Mutational trials on a minibinder against a Bacteroidota four-helix bundle protein

The target was a four-helix bundle protein from Bacteroidota, and the sequence used may be one domain of it.

Target sequence: MAYSDFNEKYRNRTKKFAVDIIRFYVDNCKNTDELKIIGKQLLRSGTSVAANFRAFTRGRSEAERFSKLCIVLEEADETEFWFEIIDEAELMEKSKFSHITNEAQELVKIFSTTRAKMKSNDLR

Starting 68-residue minibinder: LAAYLAELERVARRYGADRNPRLRAMYERFRHRMLYHHGDRPDSPEALSDARDLVRLFELLAARMFGR

In silico complex, binder last:
């Protein structure tokens, strides 16, 4: 198990990310069919980011940790995708979600770097 | 899941995904999502419900963003 400040910092940060998405859903995703469906997808992807990062910190092998980080990245990217769709389809004011989009983008950057370092170490 | 994947493709073609890179990209992201989450259990009630919702959403978005 990794005991680094990195694991603790991003376990907390991904949990906050999921909570922010839950609140976004409750506040905004009950009025139109588009937002009801997108909101369900966001709940799934955003909570999956947190759950799989937690699994990454508890991974028992490098292969298991790498696999979980790949899922974290795919779910963070999917979360960003849904907010891009909300924005491009003009389903609501950008100010209602831009903070979550920015965090999703940041998490993708951070975890992409982490994954690349893990992959480089496996290849030597 | 196969029937909904085929319908997703039909909707994409109806709105011109072969000639519209943005629509094609959106189609591929929807297709990937359906397969990523449900490919292992494609006929479960959960997979079919989610696939139906995604096809409906895709059609609503395609009409809004690429329709006339």
């Amino acid at each position: 198990m990794a005991y680094s400040d990195f694991n603790e910092k991003y376990r907390n940060r991904t949990k906050k990310f999921a909570v922010d998405i839950i609140r976004f859903y409750v506040d905004n995703c009950k009025n139109t069919d588009e937002l009801k469906i997108i909101g369900k997808q966001l709940l799934r992807s955003g909570t999956s980011v947190a759950a799989n990062f937690r699994a990454f910190t508890r991974g028992r092998s490098e292969a298991e940790r790498f696999s979980k980080l790949c899922i974290v990245l795919e779910e963070a990217d999917e979360t960003e995708f849904w907010f891009e769709i909300i924005d491009e389809a003009e389903l609501m004011e950008k100010s209602k979600f831009s903070h979550i989009t920015n965090e999703a983008q940041e998490l993708v950057k951070i975890f992409s770097t982490t994954r690349a370092k893990m992959k480089s170490n496996d290849l030597r | 899941l196969a029937a909904y994947l085929a319908e997703l493709e039909r909707v994409a073609r109806r709105y011109g995904a072969d000639r519209n890179p943005r629509l094609r990209a959106m189609y591929e992201r929807f297709r990937h999502r359906m397969l990523y989450h449900h490919g292992d259990r494609p006929d479960s009630p959960e997979a079919l419900s989610d696939a139906r919702d995604l096809v409906r959403l895709f059609e609503l978005l395609a009409a809004r963003m690429f329709g006339r």

The site on the target was mostly helical. It combined hydrophobic residues (I37, I38, F81, W82, I85), the polar Q41, the basic R44 and many acidic side chains (D33, E34, E74, D77, E78, E88). The binder faced it with helices 2 and 3. Structures and outcomes alike were computed rather than measured, so every effect on binding is a prediction. Each trial mutated the best binder so far, called the working design, and was compared with it.

1. M26G in helix 2 and L57I in helix 3 were together predicted to be strongly damaging. Binder M26 had rested against target I85, a contact that glycine lost. Binder I57 kept leucine's partners, target E34, I37, I38 and W82. The lost packing and glycine's weak helix preference made position 26 the likelier cause, although neither mutation was tested alone. The starting sequence remained the working design.

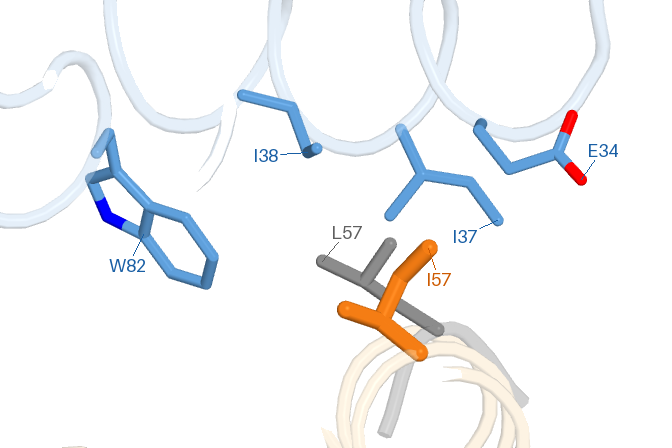
Binder L57I with target E34, I37, I38 and W82, showing the old side chain in gray, the new one in orange and the target residues in blue. These views use one predicted model apiece and draw its polar contacts as dashes; a bond that most other predictions lack is treated as absent in the text.

2. R56Y and L60R, both in helix 3, were computed to be favorable. At position 56, tyrosine replaced a salt bridge to target D33 with a hydrogen bond and packing, while staying against target I37. Binder R60 kept leucine's contact with target E34 and added a salt bridge to it. Better coverage of this acidic edge may have helped, but the two contributions could not be separated. Both mutations entered the working design.

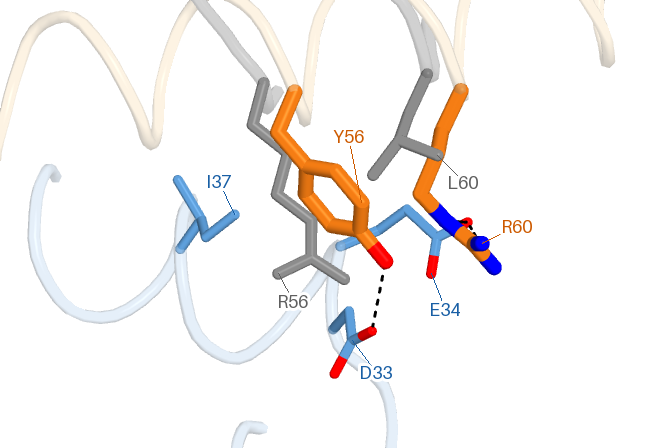
Binder R56Y and L60R with target D33, E34 and I37.

3. R33Q in helix 2 was predicted to be advantageous. Arginine had made a hydrogen bond to target Q41, a salt bridge to target E78 and a contact with target W82, whereas glutamine simply lay against E78. These losses did not explain the gain. One possibility was relief from charge repulsion, since binder R33 had been close to target R44 in the starting model. The mutation was carried forward.

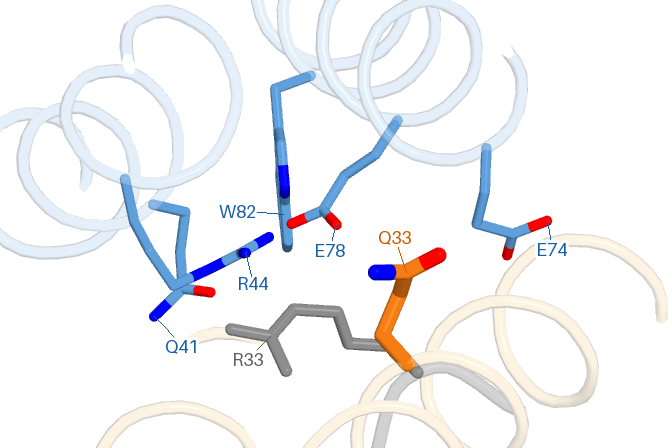
Binder R33Q among target Q41, R44, E74, E78 and W82.

4. V11I in helix 1 was computed to be neutral. Neither side chain made a lasting contact with the target, consistent with a conservative change away from the interface. The working design kept V11.

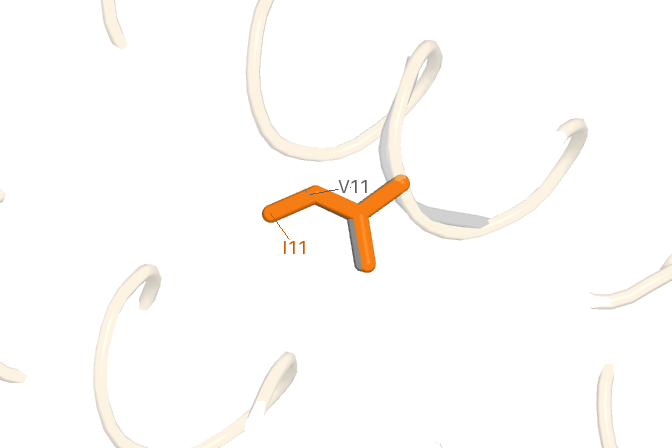
Binder V11I, with no target residue near enough to be drawn.

5. The combination of E9R in helix 1 with R24Q and Q33I in helix 2 was computed to be favorable. Positions 9 and 24 had no steady target partners before or after. Binder I33 kept the contact with target E78 and also reached target F81 and W82, whose rings suit a nonpolar neighbor. Nearby, binder D50 gained a salt bridge to target R44, while binder H37 lost a hydrogen bond to R44 and its packing against E78. The new aromatic contacts were a plausible source of the gain, though Q33I was not isolated. All three mutations joined the working design.

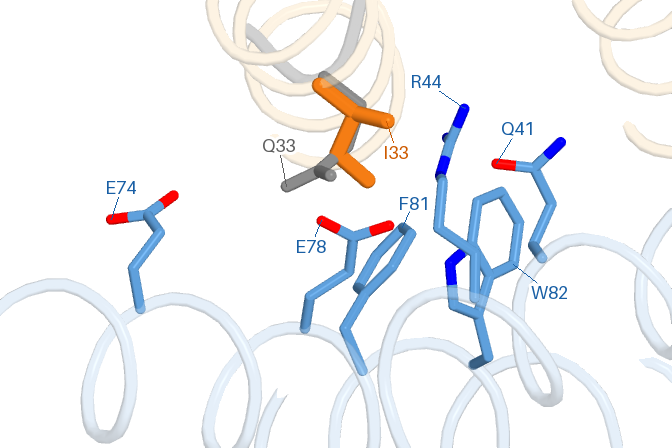
Binder Q33I with target residues including E78, F81 and W82.

6. Y36D in helix 2, paired with M65D in helix 3, was predicted to be damaging. Binder Y36 had packed against target E74, and aspartate put a like charge beside it instead. Binder D65 lost methionine's contacts with target E88 and A89. Among other shifts, the hydrogen bond from binder H32 to target E74 disappeared. Short acidic side chains probably suited these acidic surroundings poorly, and neither was kept.

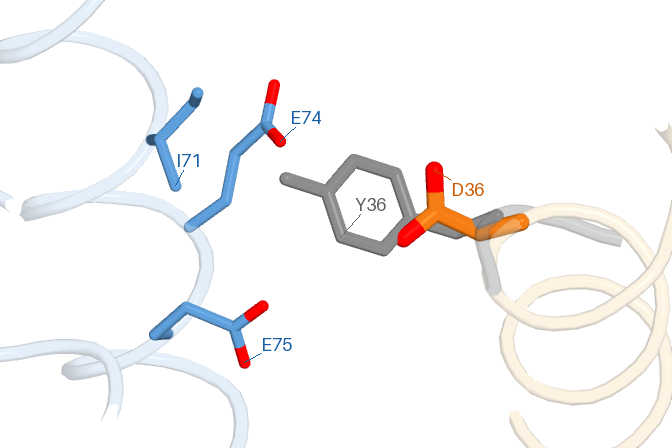
Binder Y36D near target I71, E74 and E75.

7. On its own, D50I in helix 3 was computed to be unfavorable. Aspartate had formed a hydrogen bond with target Q41 and a salt bridge with target R44, while isoleucine only grazed Q41. New contacts from binder Y36 to target E75 and from binder H37 to target R44 apparently did not compensate. This part of the site seemed to prefer a polar, negatively charged partner, and binder D50 stayed.

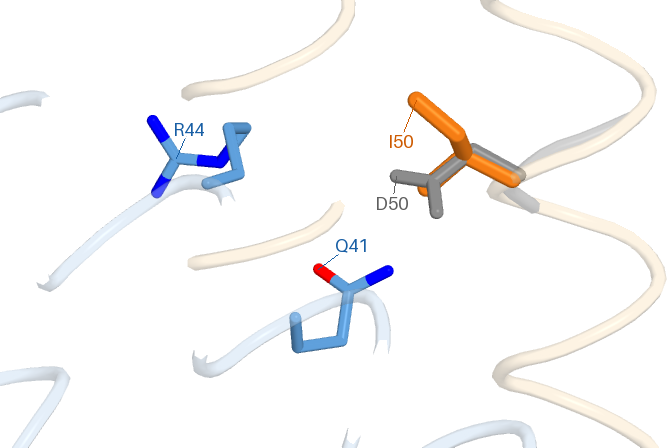
Binder D50I facing target Q41 and R44.

8. Three helix 2 mutations, M26Y, H32R and H38D, were predicted to be damaging as a set. Binder Y26 still met target I85, and added packing against target F81 and a hydrogen bond to target E88. However, binder R32 lost histidine's hydrogen bond and packing with target E74, and binder D38 lost a faint contact with target R44. The loss at position 32 may have outweighed the additions, but the cause was unresolved. The working design was unchanged.

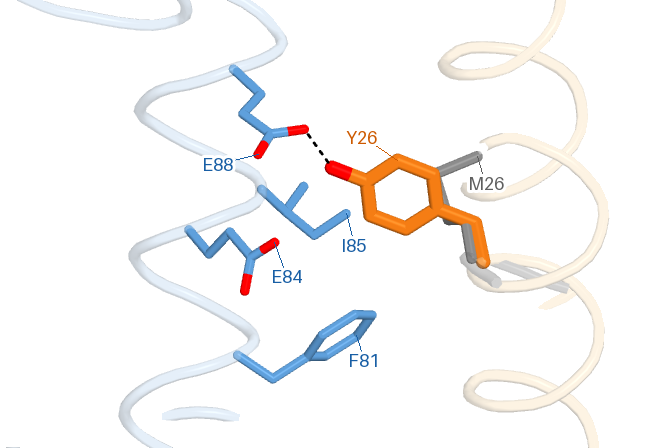
Binder M26Y with target F81, E84, I85 and E88.

9. R29Y in helix 2, with Y56W and L61W in helix 3, was computed to be strongly unfavorable. Position 29 traded its salt bridge to target D77 for a hydrogen bond and stayed on target F81. Binder W56 lay against target D33, E34 and I37 without tyrosine's hydrogen bond, and binder W61 still touched target I85. Neighboring binder residues R60, R64 and M65 each lost a packing contact, despite gains elsewhere, suggesting that the bulky rings disturbed the fit of helix 3. None was retained.

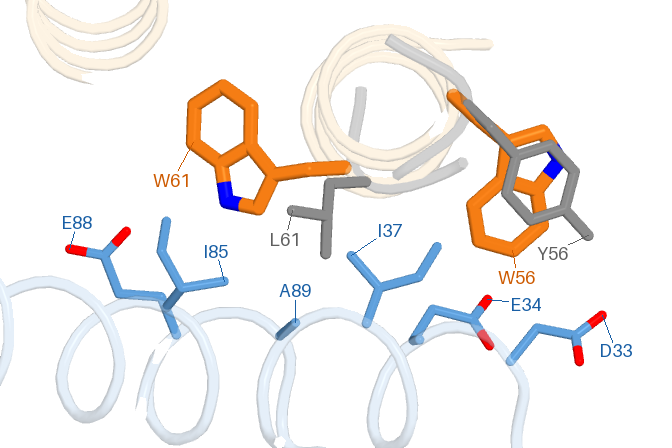
Binder Y56W and L61W with target D33, E34, I37, I85, E88 and A89.

10. R29A in helix 2 was predicted to be tolerated, with essentially no change. Alanine gave up the salt bridge to target D77 but remained against target F81. That ion pair therefore seemed to contribute little, as is common when charged groups can be solvated by water instead. With nothing gained, the working design kept R29.

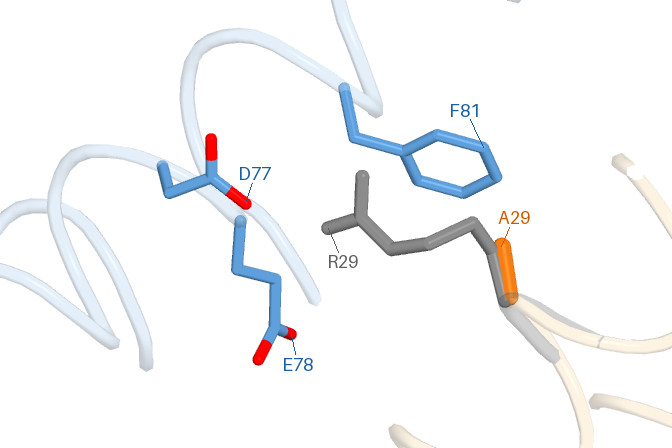
Binder R29A beside target D77, E78 and F81.

11. The helix 3 mutation L61P was predicted to be severely damaging. Proline kept leucine's contact with target I85 and reached target A89, while binder R64 shifted from target L91 to A89 and binder M65 lost A89. Proline lacks the amide hydrogen needed for helical hydrogen bonding, so distortion of the end of the helix was a likely explanation. Binder L61 was retained.

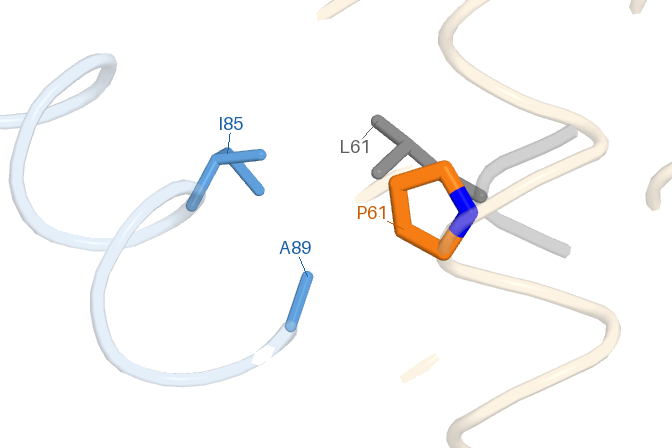
Binder L61P with target I85 and A89.

12. Together, Y56F and R60M in helix 3 were computed to be neutral. Phenylalanine still covered target D33 and I37 without the hydrogen bond to D33. Methionine lay against target D33 and E34 without the salt bridge to E34. This suggested that packing mattered more here than the polar links introduced in trial 2. The working design kept Y56 and R60.

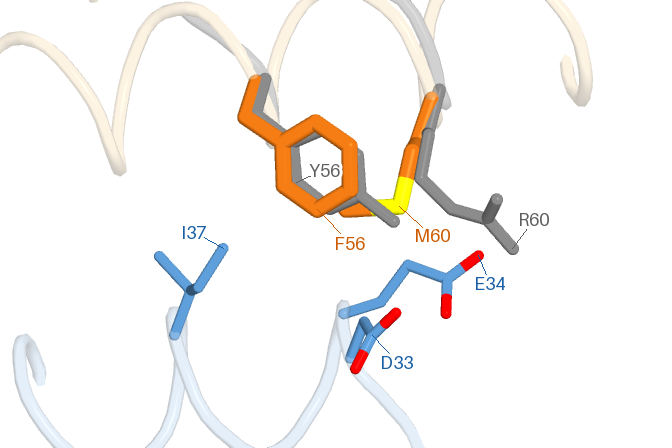
Binder Y56F and R60M with target D33, E34 and I37.

13. F30I in helix 2 was predicted to be tolerated, leaving the design about level. Like phenylalanine, isoleucine sat against target F81 and W82, and binder R29 gained a salt bridge to target E74. An aliphatic side chain seemed sufficient beside these rings. The mutation was not adopted.

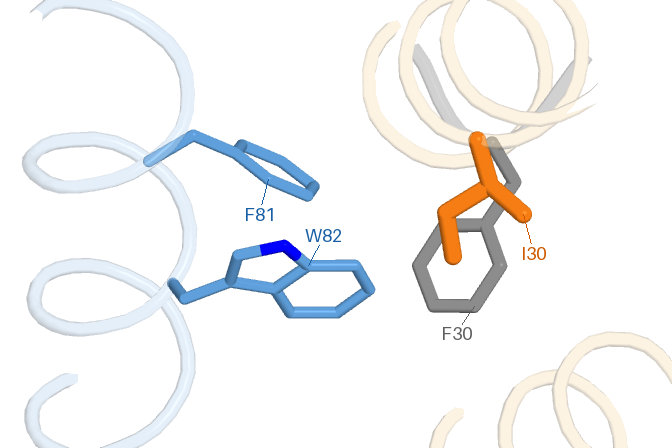
Binder F30I against target F81 and W82.

14. F30K and H37F in helix 2, combined with R60A in helix 3, were computed to be highly unfavorable. The variant could not be placed reliably on the target, so its contacts were unknown. Previously, binder F30 had met target F81 and W82, binder H37 had touched target R44 and hydrogen-bonded to target E78, and binder R60 had paired with target E34. Burying lysine against aromatic rings was a plausible cost, but the other mutations could have contributed. All three were discarded.

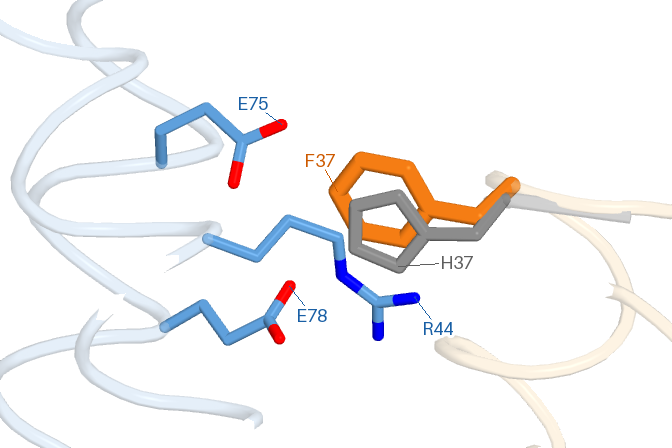
Binder H37F near target R44, E75 and E78, with the variant laid onto the working design's pose.

15. R22K in helix 2 with D50P in helix 3 was predicted to be strongly damaging. Although still positive, lysine did not maintain arginine's salt bridge to target E88. Proline lost aspartate's links to target Q41 and R44 and may also have strained the helix. The result agreed with trial 7 without showing how much was due to position 50. The working design stood.

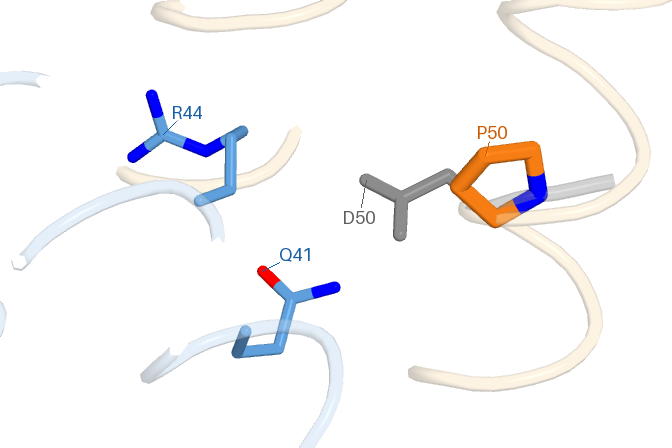
Binder D50P with target Q41 and R44.

16. M26R and R29Q in helix 2, plus R64A in helix 3, were computed to be unfavorable. Binder R26 stayed on target I85, reached target F81 and formed salt bridges with target E84 and E88. Binder Q29 lost the salt bridge to target D77, which had appeared dispensable in trial 10. Binder A64 lost both a hydrogen bond to the backbone of target A89 and packing against target L91. That loss, or the charge placed beside hydrophobic residues at position 26, may have been responsible. None was carried forward.

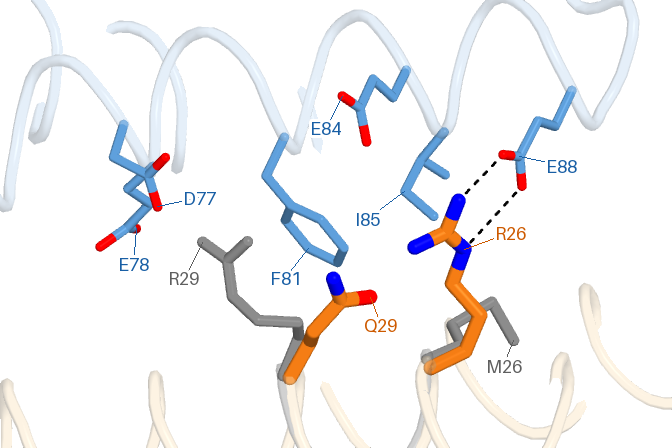
Binder M26R and R29Q with target D77, E78, F81, E84, I85 and E88.

17. The set of M26V and R29F in helix 2 and L54Q in helix 3 was predicted to be severely damaging. Binder V26 still touched target I85, and binder F29 lay against target E78 and F81, losing the link to target D77. Binder L54 had packed against target Q41 and W82; glutamine hydrogen-bonded to the former and remained against the latter. Binder D50 also lost its salt bridge to target R44. A polar amide beside the tryptophan may have been costly, though this was not tested separately. The set was rejected.

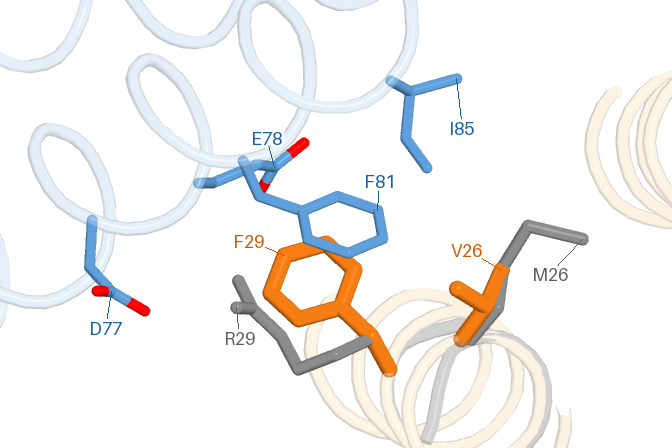
Binder R29F and M26V with target D77, E78, F81 and I85.

18. F30V in helix 2 was predicted to be tolerated, with no clear gain or loss. Valine retained the contact with target F81 but no longer reached target W82, and binder R29 again paired with target E74. As in trial 13, nonpolar character seemed to matter more than size. The working design kept F30.

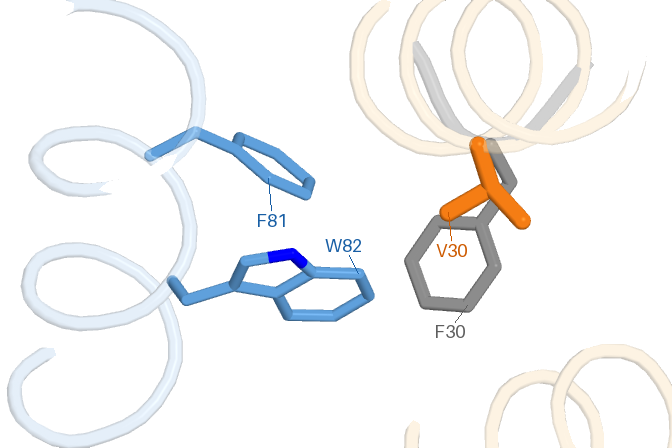
Binder F30V with target F81 and W82.

The best design overall was the one reached in trial 5, carrying E9R, R24Q, R33I (by way of glutamine), R56Y and L60R. It was computed to be far more favorable than the start, and its interface was modeled with confidence.

Final sequence: LAAYLAELRRVARRYGADRNPRLQAMYERFRHIMLYHHGDRPDSPEALSDARDLVYLFERLAARMFGR

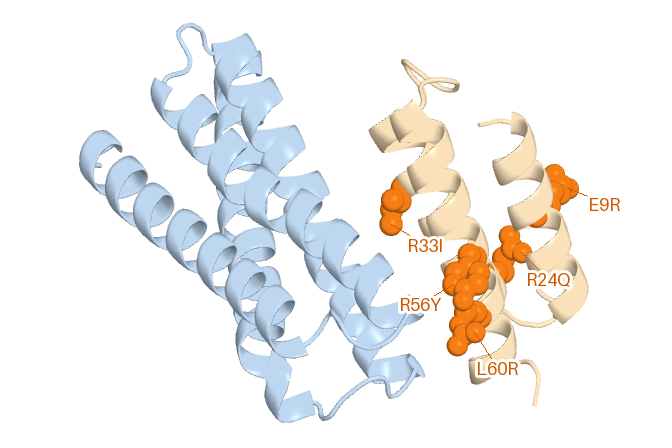
The final complex, with the target in pale blue, the binder in pale orange and the side chains that differ from the start as orange spheres.

Against this target, the predictions favored a nonpolar center, with binder M26, F30, I33, L54, L57 and L61 covering target I37, I38, F81, W82 and I85. Position 30 accepted phenylalanine, isoleucine or valine. Position 33 did better with glutamine than arginine, and better again with isoleucine, introduced alongside two mutations away from the interface. At target D33 and E34, the favored pairing was tyrosine or phenylalanine at binder position 56 with a long side chain, arginine or methionine respectively, at 60.

Among polar contacts, binder D50 facing target Q41 and R44 had the clearest support, whereas the salt bridge from binder R29 appeared optional. Binder R22, H32, Y36, H37, R64 and M65 completed the interface and seemed worth preserving, although each was changed only in combination. The predictions argued against proline in helix 3 and isoleucine at position 50. More tentatively, from combined mutations, they disfavored glycine at 26, lysine at 30, glutamine at 54, aspartate at 36 and 65, and tryptophan at 56 and 61.